# Binder design against amino-acid N-acetyltransferase from Planifilum

Target sequence: MFVIRTAGSGDVPAILRLLQGAGVRQDGVDKHPEHFWVLEEIGDPPRIAGTLGMEIYGRAGLLRSFVVERERWNPQVGVKFFLLALSAARERGIDELYLAAPGFLPLFEAIGFSEVDDAELPEPIRGSEHLREAAGSGETRLMRCRLSQVLAGDEGATSVPREHGNGDEFPGGGGP

Starting binder: QEELIEVDVDVEDLSPSKILNAVAKALALLRRKGKDATVKIRFKGKDGNVVLEITIRYEPEDDQITYIVEEYPEDQ

The two are predicted to dock like this:
Amino acid sequence: MFVIRTAGSGDVPAILRLLQGAGVRQDGVDKHPEHFWVLEEIGDPPRIAGTLGMEIYGRAGLLRSFVVERERWNPQVGVKFFLLALSAARERGIDELYLAAPGFLPLFEAIGFSEVDDAELPEPIRGSEHLREAAGSGETRLMRCRLSQVLAGDEGATSVPREHGNGDEFPGGGGP
Amino acid sequence: QEELIEVDVDVEDLSPSKILNAVAKALALLRRKGKDATVKIRFKGKDGNVVLEITIRYEPEDDQITYIVEEYPEDQ
Repeated sequence: MFVIRTAGSGDVPAILRLLQGAGVRQDGVDKHPEHFWVLEEIGDPPRIAGTLGMEIYGRAGLLRSFVVERERWNPQVGVKFFLLALSAARERGIDELYLAAPGFLPLFEAIGFSEVDDAELPEPIRGSEHLREAAGSGETRLMRCRLSQVLAGDEGATSVPREHGNGDEFPGGGGP
Repeated sequence: QEELIEVDVDVEDLSPSKILNAVAKALALLRRKGKDATVKIRFKGKDGNVVLEITIRYEPEDDQITYIVEEYPEDQ
């Protein structure tokens, strides 16, 4: 159905188109396409239907430039794109994610974000131009997700261990 | 040459945290293998039907992670 991957230099024109169409900051895409993820719709030719960027400050990340073409995708596709990009960020050493939410707080809360005060922001994130511009433009809420707690703490989910096609165990696939 | 691992996950409700948890475990496994590998996760609902399939390809040389997502809506 669709692919989510790190952007390459060949994706820059498509990312810029999406950001321009959404009225979102475009700086940094040319220099660091690897800081962006793309949502690729399978087809001939394939189409870049969304993007998400991140500013990295040690083990903290600031999410930026989350855009999905509305006419191509339902909101649940956008949520999965967001979640899978977050999973990849954790594997690259990010423990805490921050964003300025212009709305849709229940969605971010369901994913594991909670509101924070400006004073709780790490200094590099508090000083970010992307964050300051987003926070200053209206009724936005500053939010944080602690990825290690969210991803590791959901051990109460029902799961059934089972034999795989060729496979052996899946680490953390549940008990007997 | 590329290794493929298939996993089924039974869920009563498919939630964001369950997707994140399964994907995070798969990514940790892939990173530990240290070579090109793929994990396919099938999320099965109450009736045993697959409702979501996520294929995760990891290419460690470039630290590339690719997700292929297939959604299986309920009967129409």

Every structure and effect described here is computed, with no binding measurements behind it.

## Candidate 1

Q: What happens with Lys25Arg in the binder's helix and Val69Ile in its fourth strand?

A: Predicted binding is sharply reduced, so the starting binder remains the parent sequence, the best so far. Lys25 lay against target Phe170, and Val69 paired backbones with target Phe2. The candidate cannot be placed reliably, leaving the cause unclear.

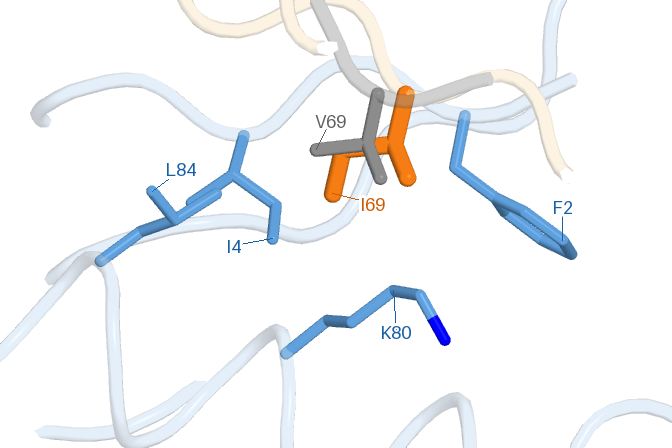
Val69Ile near target Phe2 and Ile4, with the old side chain gray, the new orange and the target blue. Throughout, dashed lines are the polar contacts of just the one model drawn; the text counts only contacts that most of the models share.

## Candidate 2

Q: How do Asp10His in the first strand and Leu27Ile in the helix fare?

A: Predicted binding is improved, and both changes enter the parent sequence. Asp10 only grazed target Thr158, whereas His10 rests against target Arg162. Ile27 keeps leucine's contact with target Glu91 but loses Ser87. Binder Tyr67 and Ile68 also gain contacts, so the benefit may be indirect.

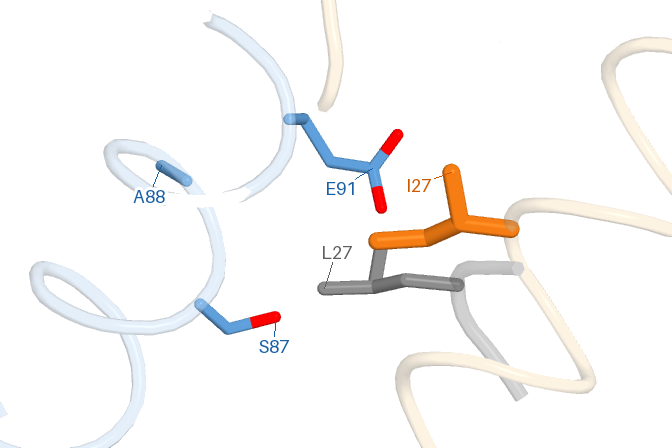
Leu27Ile beside target Ser87, Ala88 and Glu91.

## Candidate 3

Q: What follows from Pro16His, Ile19Lys and Ala28Val, all in the helix?

A: The set is computed to be strongly unfavorable and is dropped. Pro16 and Ile19 touched target Leu83, while Ala28 had no stable partner. No dependable complex emerges, perhaps because a charged lysine suits that nonpolar surface poorly.

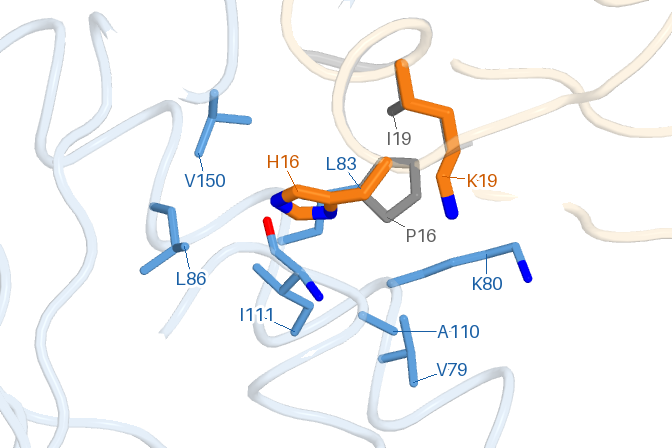
Pro16His and Ile19Lys overlaid on the parent's pose, near target Val79 and Leu83.

## Candidate 4

Q: What about Asp8Ile in the first strand, with Ala22Ile and Val23Ile in the helix?

A: Predicted binding is greatly reduced, and the parent sequence stands. Previously unengaged, position 8 forms a backbone hydrogen bond with target Glu169. Ile22 meets target Phe170 more fully, while position 23 still only brushes Ser87. The added bulk may explain why the binder moves, losing contacts with target Lys80 and Leu83.

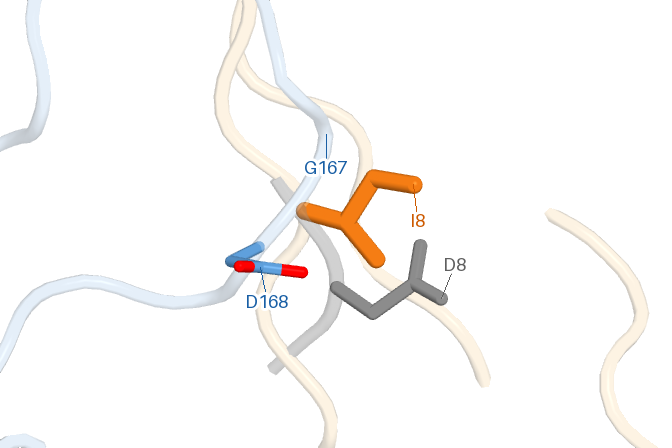
Asp8Ile near target Gly167 and Asp168.

## Candidate 5

Q: What comes of Leu20Tyr in the helix and Glu70Lys in the fourth strand?

A: The pair is computed to be favorable and joins the parent sequence. Leu20 touched target Leu83 and Ser87. With the binder repositioned, Tyr20 spans target Leu86, Ser87, Arg90 and Val150, and hydrogen-bonds to the Leu147 backbone. Position 70 touches target Met1 either way, so tyrosine's broad ring and polar tip are the likelier contributors.

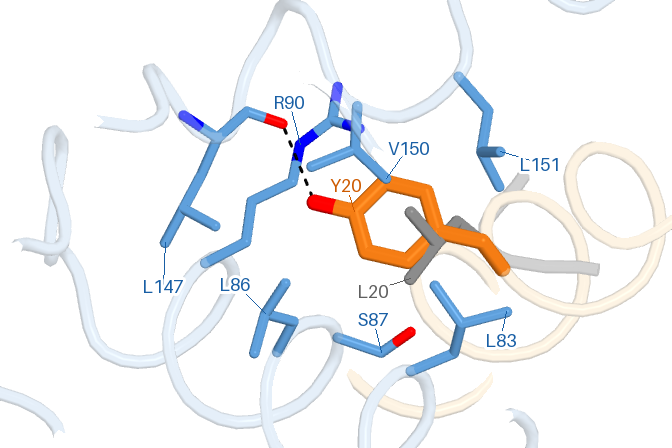
Leu20Tyr among target Leu86, Ser87, Arg90, Leu147 and Val150.

## Candidate 6

Q: How does the binder respond to Pro16Phe in the helix and Thr66Phe in the fourth strand?

A: Predicted binding is essentially unchanged, and neither change is kept. Phe16 trades proline's contact with target Leu151 for Gln76, Val79 and Leu83. Phe66 leans on target Arg5, which threonine only skimmed. Extra aromatic surface here brings no evident net gain.

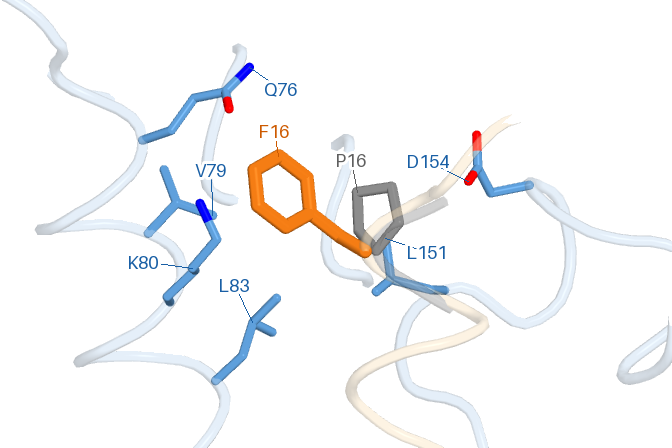
Pro16Phe near target Gln76, Val79, Leu83 and Leu151.

## Candidate 7

Q: What results from Asp13Lys in a loop, plus Pro16Asn and Ala22Gln in the helix?

A: Predicted binding is improved, making this the parent sequence. Position 16 switches from target Leu151 to Leu83, and neighboring binder Ser17 gains target Glu155. Position 13 stays unengaged, and position 22 still grazes target Phe170. The helix's start may sit better, though no change is isolated.

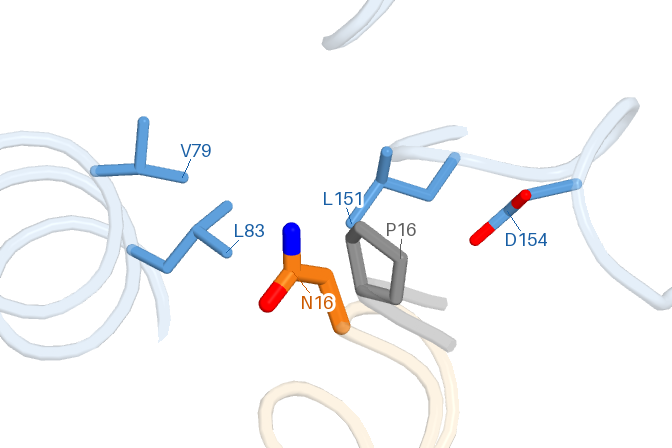
Pro16Asn near target Leu83 and Leu151.

## Candidate 8

Q: What do Val7Leu in the first strand and Leu52Lys in the third do?

A: They are computed to be highly unfavorable and are discarded. Val7 touched target Phe170 and Pro171, and Leu52 lay along target Lys80. The candidate finds no trustworthy placement, possibly because the two lysines repel.

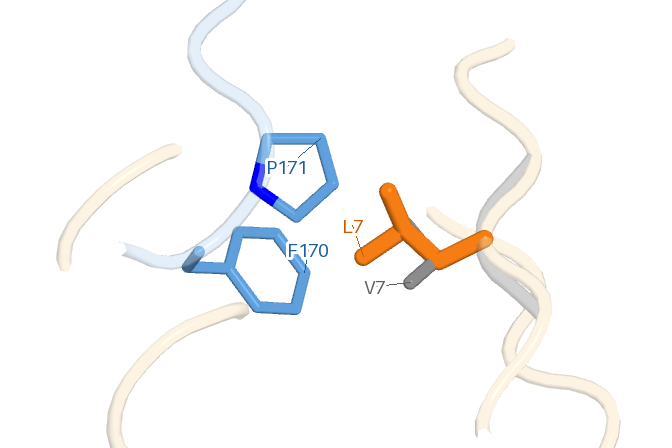
Val7Leu overlaid on the parent's pose, beside target Phe170 and Pro171.

## Candidate 9

Q: What is the effect of Glu3Gln in a loop and Tyr67Arg in the fourth strand?

A: Predicted binding is sharply reduced, so the parent sequence stays. Position 3 has no steady partner before or after. Arg67 preserves backbone pairing with target Ile4 and hydrogen-bonds to Ser87, but loses tyrosine's packing with Ile4 and Trp37 and its hydrogen bond to the Leu84 backbone. The binder shifts, suggesting that a flexible, charged chain fits this largely nonpolar site badly.

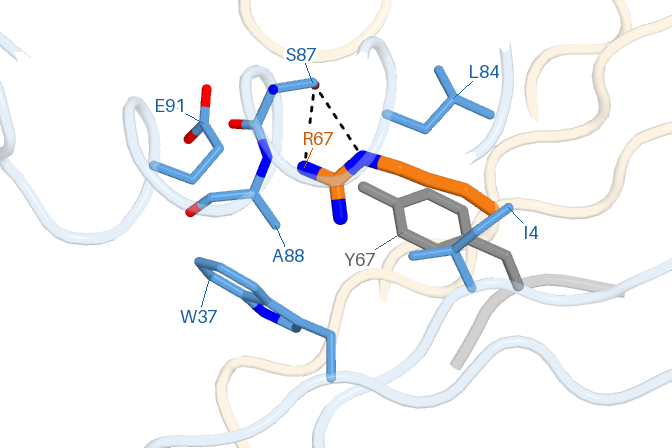
Tyr67Arg among target Ile4, Trp37, Leu84 and Ser87.

## Candidate 10

Q: How do Ala24Leu and Ala26Ile in the helix work with Ile65Leu in the fourth strand?

A: The combination is computed to be unfavorable and is set aside. Leu24 adds target Ser87 to alanine's Arg90 and Glu91 contacts, and position 65 keeps target Ala88. However, position 26 and binder Val7 both lose target Phe170, hinting that the larger helix residues disturb the fit.

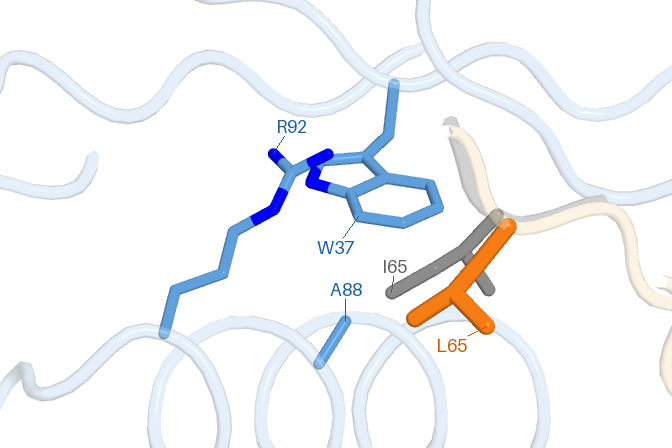
Ile65Leu near target Trp37, Ala88 and Arg92.

## Candidate 11

Q: What happens with Arg31Glu in the helix and Glu71Asp in the fourth strand?

A: Predicted binding is reduced, and neither change carries forward. Glu31 loses arginine's hydrogen bond to the backbone of target Glu91, whose charge may repel it. The shorter Asp71 retains the salt bridge to target Lys80 but gives up packing with Phe2.

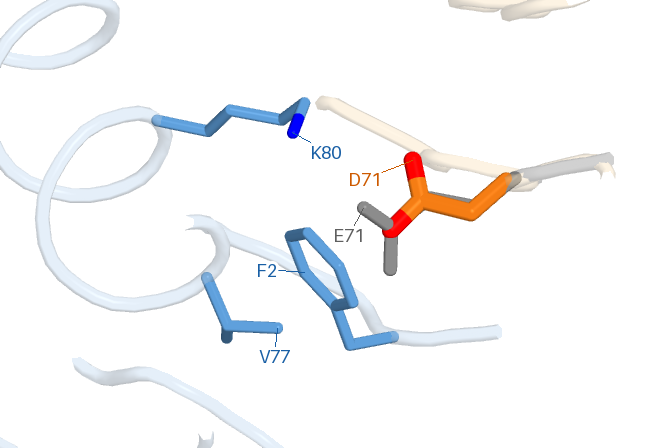
Glu71Asp beside target Phe2 and Lys80.

## Candidate 12

Q: What about Val7Leu in the first strand with Lys18Glu in the helix?

A: Predicted binding is about unchanged, leaving the parent sequence in place. Position 7 lets go of target Phe170 and Pro171, and position 18 loses its faint contact with target Glu155. These contacts seem dispensable, which points toward Leu52Lys as the problem in candidate 8.

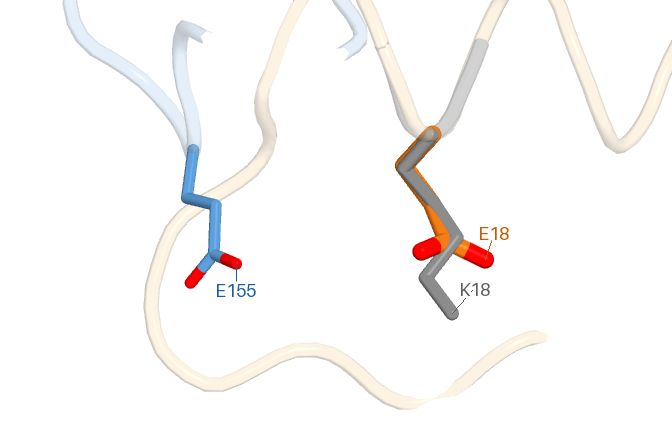
Lys18Glu near target Glu155.

## Candidate 13

Q: What follows from Ser17Thr in the helix, Leu52Phe in the third strand and Glu71Asp in the fourth?

A: Together they are computed to be unfavorable, and none is retained. Position 17 moves from target Glu155 to Leu151, while Phe52 keeps leucine's contact with target Lys80. Asp71 loses the Lys80 salt bridge and scarcely reaches target Phe2. As in candidate 11, aspartate may be too short.

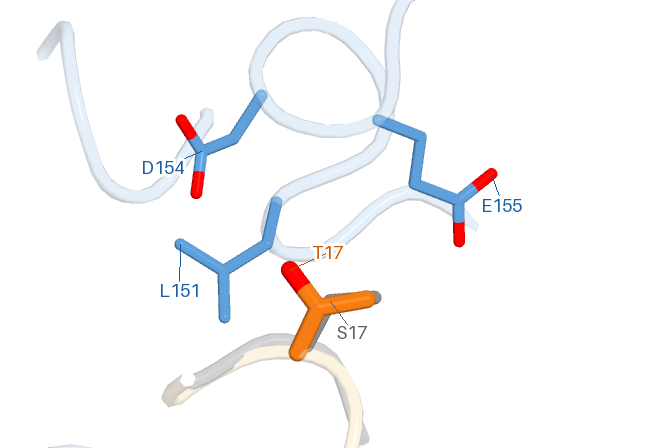
Ser17Thr near target Leu151 and Glu155.

## Candidate 14

Q: How do the loop changes Glu3Gln and Ser15Phe fare with Tyr67Phe in the fourth strand?

A: Predicted binding is greatly reduced, and the parent sequence holds. Position 3 remains unengaged, Phe15 loses serine's hydrogen bond to target Glu155, and the binder moves. Phe67 keeps the ring contacts with target Ile4, Trp37 and Leu84 but has no hydroxyl for the Leu84 backbone. Arg67 also lacked that bond, so it may matter, although both candidates share Glu3Gln.

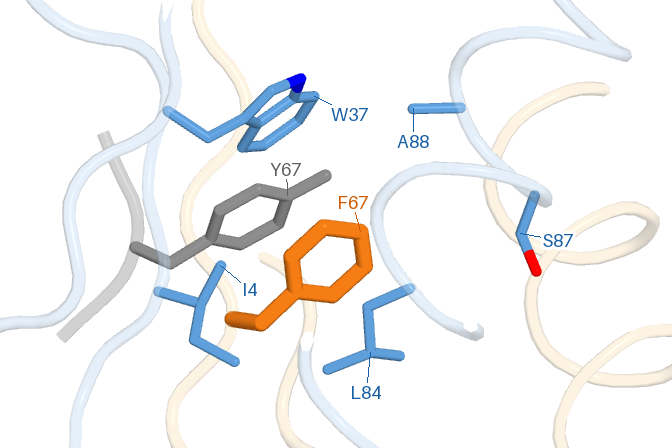
Tyr67Phe among target Ile4, Trp37 and Leu84.

## Candidate 15

Q: What do Ala28Arg and Lys33Gln, both in the helix, bring?

A: Predicted binding is effectively unchanged, and they are not adopted. Alanine hardly reached target Glu91; Arg28 forms a salt bridge with it but approaches the like-charged Arg90. Gln33 loses lysine's hydrogen bond to the target Gly173 backbone. Gains and losses may cancel.

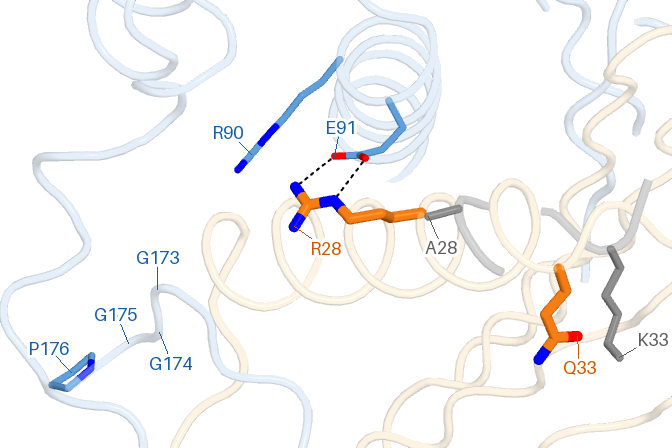
Ala28Arg and Lys33Gln near target Arg90, Glu91 and Gly173.

## The final design

Candidate 7 is the best overall, with predicted binding greatly improved over the start. It carries Asp10His, Asp13Lys, Pro16Asn, Leu20Tyr, Ala22Gln, Leu27Ile and Glu70Lys.

Final binder: QEELIEVDVHVEKLSNSKIYNQVAKAIALLRRKGKDATVKIRFKGKDGNVVLEITIRYEPEDDQITYIVKEYPEDQ

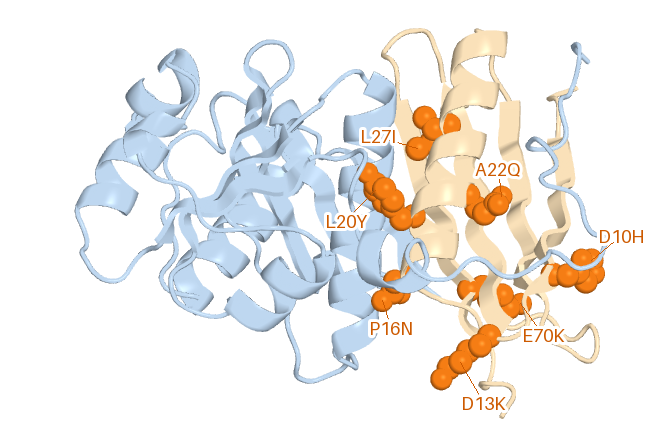
The final complex, with the target pale blue, the binder pale orange and changed side chains as orange spheres.

## What this target wants

The predictions favor a binder strand whose positions 67 and 69 pair backbones with target Ile4 and Phe2, plus a helix lying along the target helix from Leu83 to Glu91. At binder positions 20 and 67 they favor tyrosine, combining ring packing with a hydrogen bond to the target backbone.

Around target Lys80, the preferred binder residues are nonpolar Leu52 and long, acidic Glu71. Binder Arg31 suits target Glu91, and binder Asp63 forms a salt bridge with target Arg92.

Because changes came in groups, the cautions are inferences: avoid lysine at binder positions 19 and 52, an acid at 31, a shorter side chain at 71, replacing Tyr67, and enlarging several helix residues at once among positions 22 to 26.